# Nanobody design against an Enterococcus SnoaL-like protein

The target is a SnoaL-like domain-containing protein from Enterococcus, possibly represented here by a single domain. Its site consists mainly of β-strands, with hydrophobic and charged side chains intermixed.

Target sequence: MIEKERARRIADEVVTYFLSHDCTDITSQMTFKEVGFTAKVCGPCPERPADLEHFIDMLNTPRDITLENYYVELLGGHQTIHEEKDYYLLGLMIDEATIVFEDDFLTVHLFRKTYGQGN

Starting nanobody: QVQLQESGGGSVQPGGSLTLSCAASGYTFEVYDMGWFRQAPGKENEGVAAISYDGSSTTYADSVKGRFTISRDNAKDTVYLRMNSLKPEDTAIYYCASLLELTLKTRFASYWGQGTQVTVSS

Predicted starting complex, target first:
């Protein structure tokens, strides 16, 4: 239950990134596996987002398991992802991020590992 | 650092067989679809075969259907391409790639190997 709520908030923040760049034809897919979950958000983006390299860098911030409940509350409490710190918080919540922009099409793929011990 | 390392390329006569391997490291291999692509001299990169993350679905270019088989072993973080009944037109550099979707289109490829040469000649 908690992990599904975290997954929803993580995916919503990526959808918000698309919307903040006027990318409005969005497909969002979540898949839950034993190893963890993946989130894929994709769609046409007529212009390459000006902050895409920064977004990529922040999403590749090493995950921080120790304060995840705190990070989730910060992420979910904002109205929009317009502040640079929101990208960083998202990166702290995920293990792998892969972003491709080609042919005016943006794809964001996230993976978050499920630990057997729980948090 | 994500690394994809192809091996198994070489020279064979027409009608021969080769099996390519691609070893993955530095990421969680079992959550990504995988594909094989090739580029012949003077030609554009083309998709050859792709396999879903769990191995349950495959797709092939029409030019290789029935001759090539893609497979994966998630315990070894490895994807394979078994190539039978090779033709001179199969001569190319073959690349494995990590895919964000089960497709033969390059726009969904996120990580690429360095390539291995396959040459089919008499």
């Amino acid at each position: 239950m908690i992990e599904k709520e975290r997954a929803r908030r993580i995916a919503d923040e990526v959808v918000t990134y698309f919307l903040s760049h006027d990318c409005t034809d969005i497909t969002s897919q979540m898949t839950f596996k034993e190893v963890g979950f993946t989130a894929k958000v994709c769609g046409p983006c007529p212009e390459r987002p000006a902050d895409l390299e920064h977004f990529i860098d922040m999403l590749n911030t090493p995950r921080d398991i120790t304060l995840e409940n705190y990070y989730v509350e910060l992420l979910g409490g904002h109205q929009t992802i317009h502040e640079e710190k929101d990208y960083y918080l998202l990166g702290l919540m995920i293990d792998e991020a892969t972003i491709v922009f080609e042919d005016d099409f943006l794809t964001v793929h996230l993976f978050r590992k499920t630990y057997g011990q729980g948090n | 650092q994500v690394q994809l390392q192809e091996s198994g390329g070489g020279s064979v006569q027409p009608g021969g067989s080769l099996t390519l391997s691609c070893a993955a490291s530095g990421y969680t291999f079992e959550v990504y679809d995988m594909g094989w692509f090739r580029q012949a001299p003077g030609k554009e990169n083309e998709g050859v075969a792709a396999i879903s993350y769990d191995g349950s679905s495959t797709t092939y270019a029409d030019s290789v259907k029935g001759r090539f088989t893609i497979s994966r072993d998630n315990a070894k973080d490895t994807v394979y391409l078994r190539m039978n009944s090779l033709k001179p037109e199969d001569t190319a550099i073959y690349y494995c790639a990590s895919l964000l979707e089960l497709t033969l289109k390059t726009r969904f490829a996120s990580y690429w190997g360095q390539g291995t040469q396959v040459t089919v000649s008499s």

All structures and binding outcomes here are computed predictions, not measurements. Each round makes substitutions in the baseline, the best nanobody so far. Numbering is sequential along each chain, without an antibody scheme.

## Round 1

V31L alters a CDR1 valine lying against target Thr38 and Phe111; R107G removes a CDR3 arginine touching target Glu102 and Phe105. With both included, the nanobody is predicted to fall far below the baseline. No reliable pose emerges. Leucine may fit poorly, or glycine may loosen CDR3.

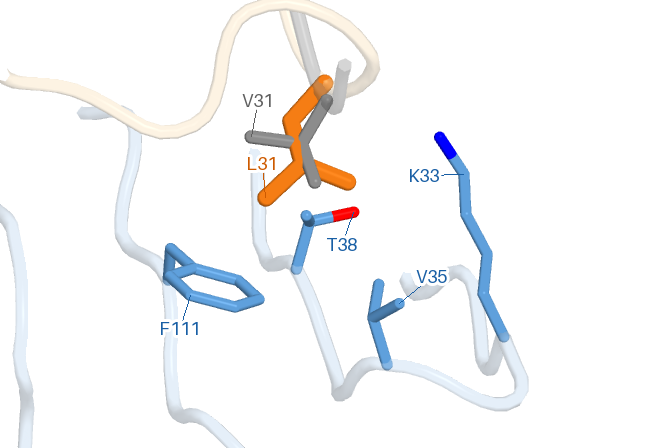
V31L near target Thr38 and Phe111, with the old side chain gray, the new one orange and target residues blue. The close-ups each come from a single predicted structure, whose polar contacts are dashed; the text follows the consensus of the predictions, so the two can differ.

## Round 2

Y32T, Y53E and L100E span all three CDRs. Binder Tyr32 contacts target Glu96 and His109, Tyr53 meets target Lys33, and Leu100 covers target Thr98, Val100, Thr107 and His109. The set is expected to weaken binding greatly. The placement becomes uncertain, plausibly because burying a charge at position 100 is costly.

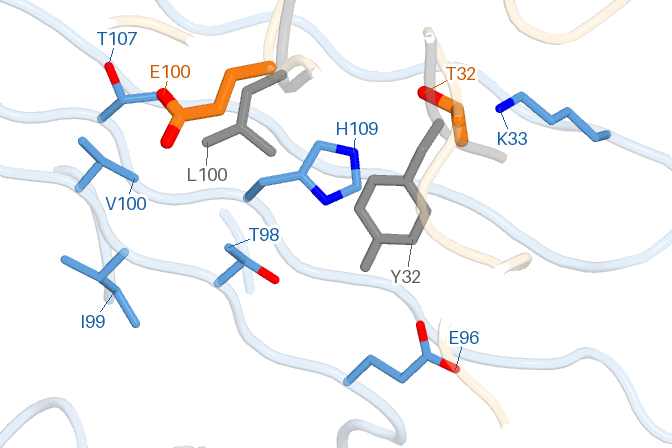
L100E and Y32T, overlaid on the earlier pose, near target Glu96, Val100 and His109.

## Round 3

T28N and E30G change CDR1, where Thr28 hydrogen-bonds to target Glu96 and Glu30 touches target Val35. The predicted effect on affinity is detrimental. Asn28 keeps the hydrogen bonding, while Gly30 loses Val35 and only grazes target Lys33, making the glycine the likelier cause.

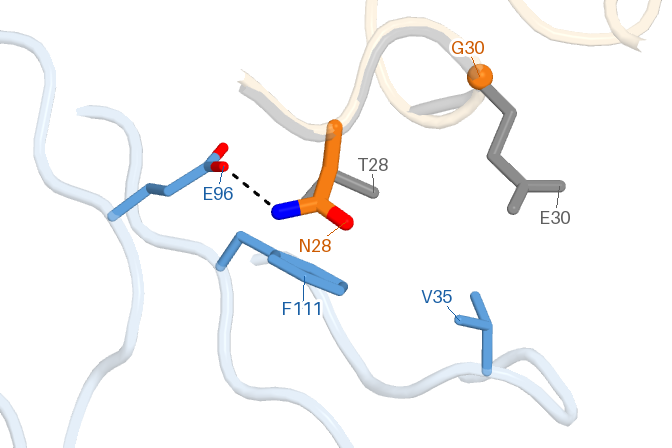
T28N and E30G near target Val35, Glu96 and Phe111.

## Round 4

E30G, Y53R and L100D replace residues touching target Val35, Lys33 and the Val100 patch, respectively. This combination is predicted to underperform the baseline badly. No dependable pose is found; Arg53 may repel the lysine, and aspartate probably suits the largely nonpolar patch poorly.

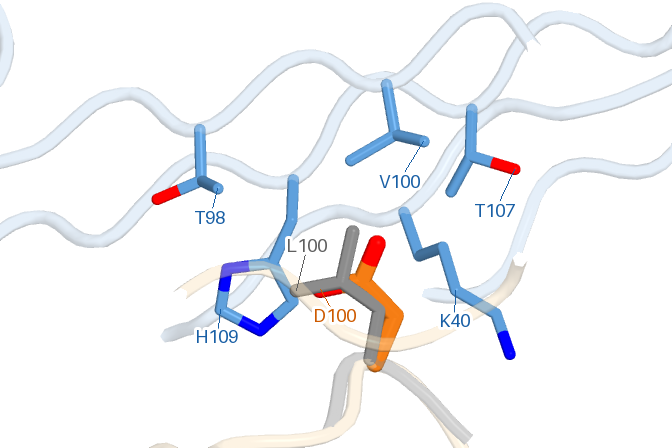
L100D, overlaid on the earlier pose, near target Thr98, Val100 and Thr107.

## Round 5

T28Y replaces the threonine beside target Glu96 and Phe111; S110A trims a CDR3 serine that skims target Thr98 and Val100. The pair is expected to improve binding and becomes the baseline.

Tyr28 gives up the side-chain hydrogen bond but keeps the backbone one and spreads across target Asp95, Glu96 and Phe111. Ala110 remains marginal. Binder Val31 and Tyr32 gain hydrogen bonds to target Lys33 and Thr98, respectively, suggesting that CDR1 sits more snugly.

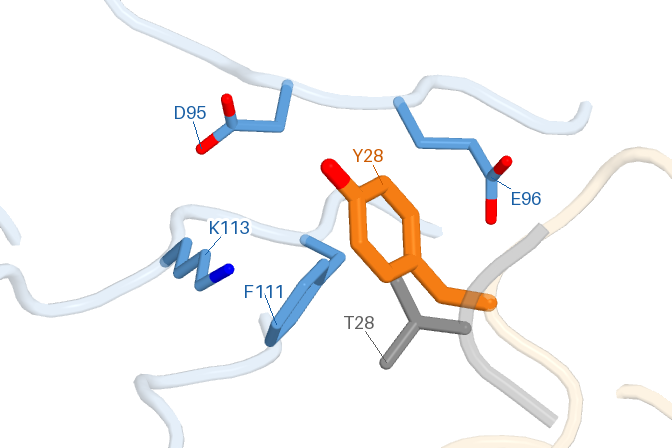
T28Y near target Asp95, Glu96 and Phe111.

## Round 6

V31L and Y53E alter residues contacting target Lys33, and A109I enlarges a CDR3 alanine just brushing target Val100. The modelled effect on affinity is strongly detrimental. Glu53 forms a salt bridge with Lys33, but Leu31 loses the backbone bond to it, and binder Tyr32 loses its packing with target Thr98. Leucine may be displacing CDR1.

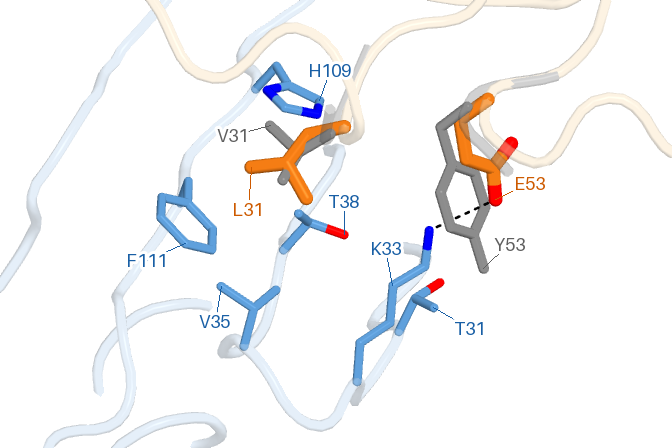
V31L and Y53E near target Lys33, Thr38 and Phe111.

## Round 7

Y28T removes the ring beside target Asp95, Y32F removes the hydroxyl bonding to target Glu96 and Thr98, and A109P changes the alanine near target Val100. This variant is predicted to track the baseline closely and is not kept. Thr28 regains its side-chain bond to Glu96, and Phe32 still lies against target Thr98 and His109. The ring at 32 may matter more than its hydroxyl.

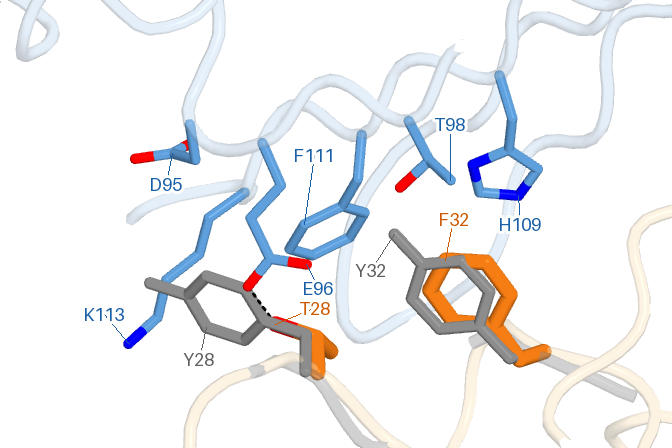
Y32F and Y28T near target Glu96, Thr98 and His109.

## Round 8

Y53L and F108P replace aromatics resting against target Lys33 and Phe105, respectively. They are expected to weaken binding sharply. Leu53 hardly reaches the lysine, Pro108 meets target Val100 instead, and binder Tyr32 and Tyr111 lose packing with target Thr98. Shorter side chains, or proline's backbone constraint, may unseat the loops.

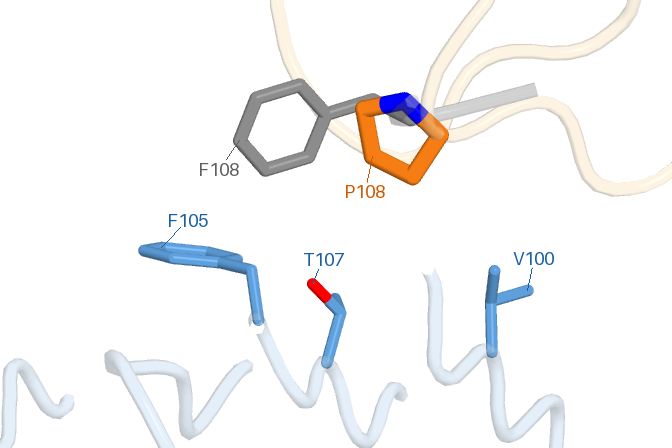
F108P near target Val100, Phe105 and Thr107.

## Round 9

L100R, E101L and Y111H change CDR3's cover of target Val100, its salt bridge to target Lys40 and its hydrogen bond to target Thr98, respectively. The computed effect on affinity is severely detrimental. The complex has no convincing pose. Placing arginine near Lys40 while removing that lysine's acidic partner is a plausible cause.

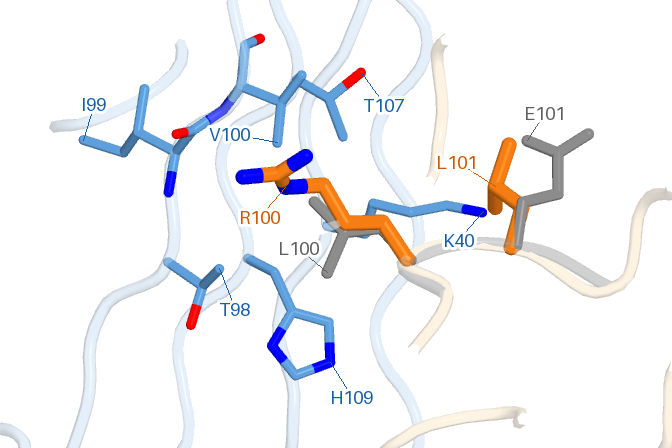
L100R and E101L, overlaid on the earlier pose, near target Lys40 and Val100.

## Round 10

E30S and V31A shrink residues near target Val35 and Phe111, respectively, while E101R reverses the charge paired with target Lys40. With these included, predicted binding drops far below the baseline. The nanobody cannot be placed reliably, perhaps because repulsion from Lys40 compounds thinner CDR1 packing.

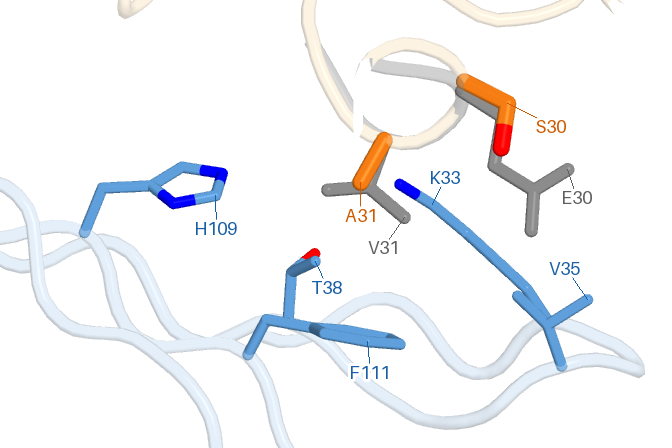
V31A and E30S, overlaid on the earlier pose, near target Val35, Thr38 and Phe111.

## Round 11

Y28T and V31I alter residues flanking target Phe111; F108Y adds a hydroxyl to the ring against target Phe105. Weaker binding is expected. The new residues retain most contacts, and Tyr108 adds target Thr107, but binder Tyr32 loses its Glu96 bond and Thr98 packing on the target. Even slight extra bulk at 31 may shift its neighbor.

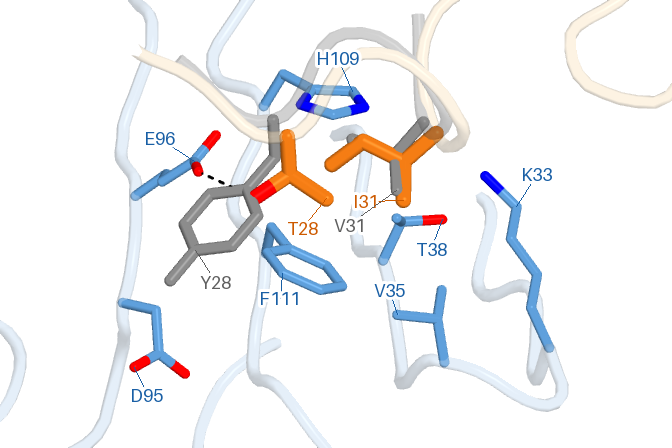
V31I and Y28T near target Thr38, Glu96 and Phe111.

## Round 12

V31E puts an acid at the contact with target Thr38 and Phe111; F108T removes the ring touching target Phe105. The predicted effect on affinity is heavily detrimental. Glu31 pairs with target Lys33 but leaves Thr38, Thr108 misses Phe105, and binder Glu101 loses its bridge to target Lys40. The new ion pair apparently cannot repay these losses.

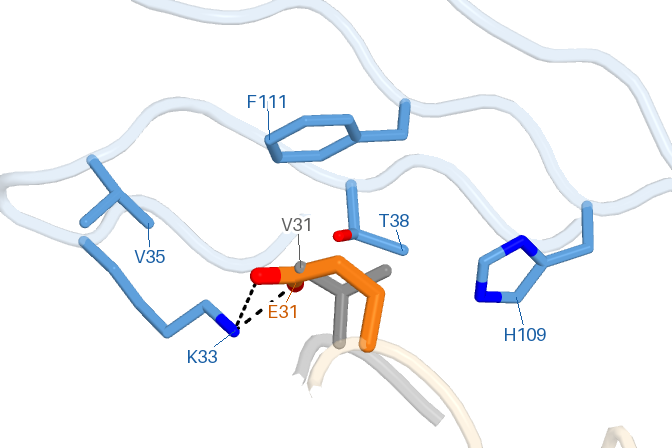
V31E near target Lys33, Thr38 and Phe111.

## Round 13

Y53D replaces the ring against target Lys33, and Y111H changes the tyrosine bonded to target Thr98. This nanobody is predicted to outbind the baseline and replaces it.

Asp53 forms a salt bridge with Lys33, while His111 preserves the Thr98 contacts. Binder Tyr27 reaches target Glu96, though backbone bonds to both target lysines disappear. Charge pairing probably helps; glutamate made the same bridge in round 6, where accompanying substitutions may have masked any benefit.

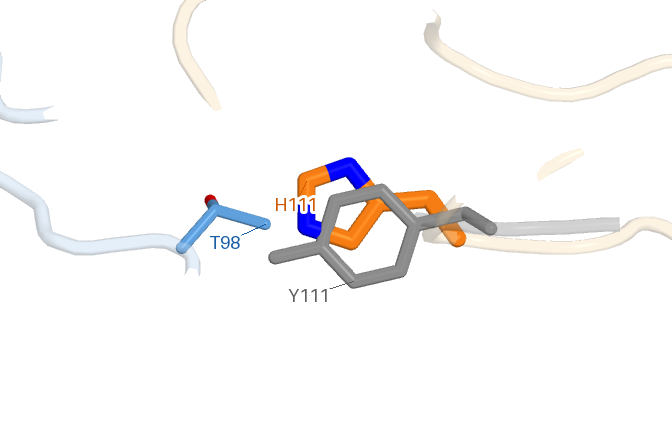
Y111H beside target Thr98.

## Round 14

Y28T removes the ring near target Asp95, L100F enlarges the residue covering target Val100, and F108R replaces the ring against target Phe105 and Thr107. Together they are expected to improve binding, and all carry forward.

Thr28 hydrogen-bonds to target Glu96, while binder Tyr32 trades that partner for target His109. Phe100 covers the same patch and restores the backbone bond to target Lys40. Arg108 retains the packing and adds a hydrogen bond to Thr107. Fuller coverage and the added bonds may explain the gain, though no substitution is isolated.

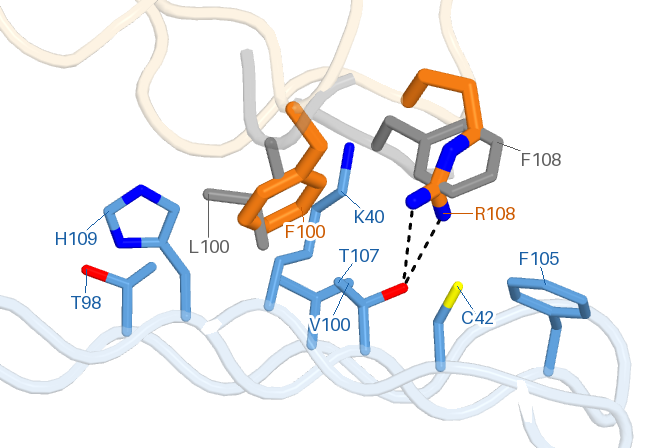
L100F and F108R near target Lys40, Val100, Phe105 and Thr107.

## Round 15

Y32D replaces the tyrosine bonded to target Thr98 and His109; R108Y replaces the arginine contacting target Phe105 and Thr107. The modelled effect on affinity is strongly detrimental. Asp32 scarcely reaches His109, and Tyr108 holds no stable contact. Tyrosine did engage from 108 in round 11, so its fit probably depends on its neighbors.

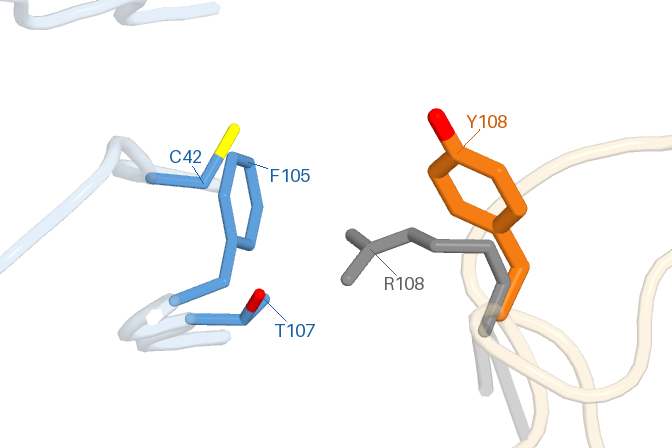
R108Y near target Phe105 and Thr107.

## Round 16

Y32W enlarges the ring beside target Thr98 and His109, while F100A strips the ring from the target's Val100 patch. With both, the nanobody is predicted to trail the baseline by far. Trp32 stays engaged and bonds to target Glu96, but Ala100 touches only target Thr107, and binder Arg108 and His111 lose hydrogen bonds. A gap at 100 is the likelier culprit.

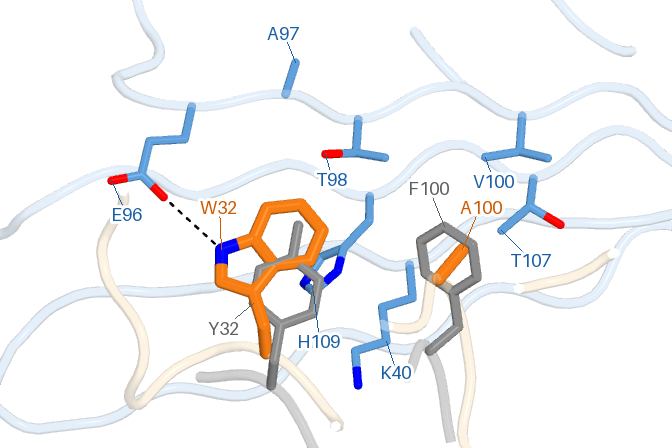
F100A and Y32W near target Glu96, Val100, Thr107 and His109.

## Round 17

Y32N removes the ring against target His109, and D53Y replaces the aspartate paired with target Lys33. The pair is expected to weaken binding. Asn32 makes only glancing contact, Tyr53 offers packing without a salt bridge, and binder Arg108 ends up near the like-charged target Lys40. Renewed contact between binder Val31 and Lys33 apparently does not compensate.

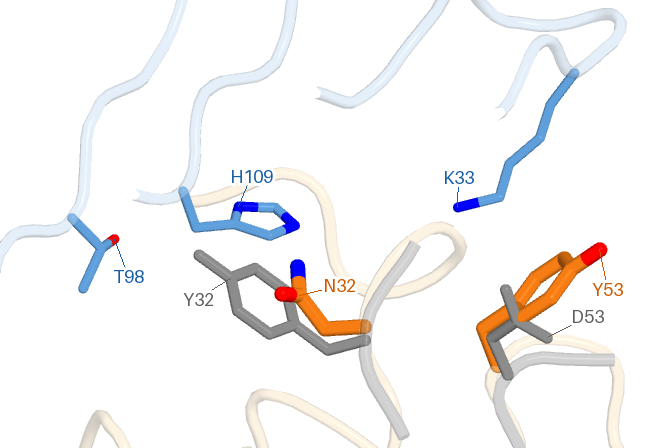
Y32N and D53Y near target Lys33, Thr98 and His109.

## The resulting design

The best design comes from round 14 and differs from the start by Y53D, L100F, F108R, S110A and Y111H. Its interface is confidently modelled, and it is predicted to bind far better than the starting nanobody.

Final nanobody: QVQLQESGGGSVQPGGSLTLSCAASGYTFEVYDMGWFRQAPGKENEGVAAISDDGSSTTYADSVKGRFTISRDNAKDTVYLRMNSLKPEDTAIYYCASLFELTLKTRRAAHWGQGTQVTVSS

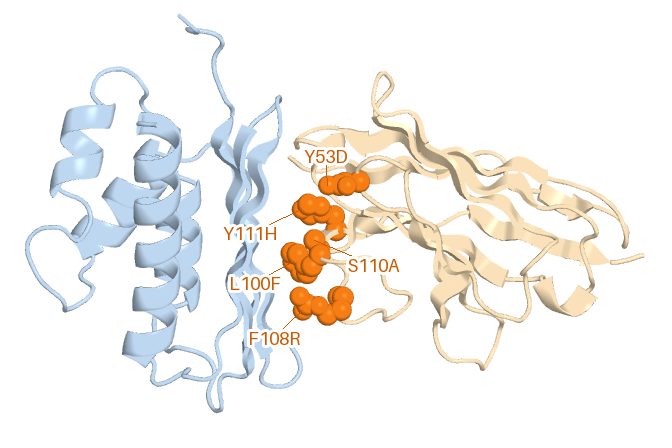
The final complex, with the target pale blue, the nanobody pale orange and side chains that differ from the start as orange spheres.

## What the target wants

Substitutions came in groups, so these preferences are inferences. The predictions favor a large hydrophobic residue at binder position 100, covering target Thr98, Val100, Thr107 and His109, with an aromatic at 32 alongside. Binder Asp53 and Glu101 supply acidic partners for target Lys33 and Lys40.

In CDR1, they favor valine at 31 and accept threonine or tyrosine at 28, by target Glu96. In CDR3, position 108 suits a side chain that reaches target Phe105, such as arginine or phenylalanine, and 111 suits histidine or tyrosine bonding to target Thr98.

The predictions argue against charge or alanine at binder position 100, small polar residues at 32, short side chains at 108, glycine at 30, replacing Val31, and positive charges facing the target's lysines. A new salt bridge appears insufficient when the surrounding packing is disturbed.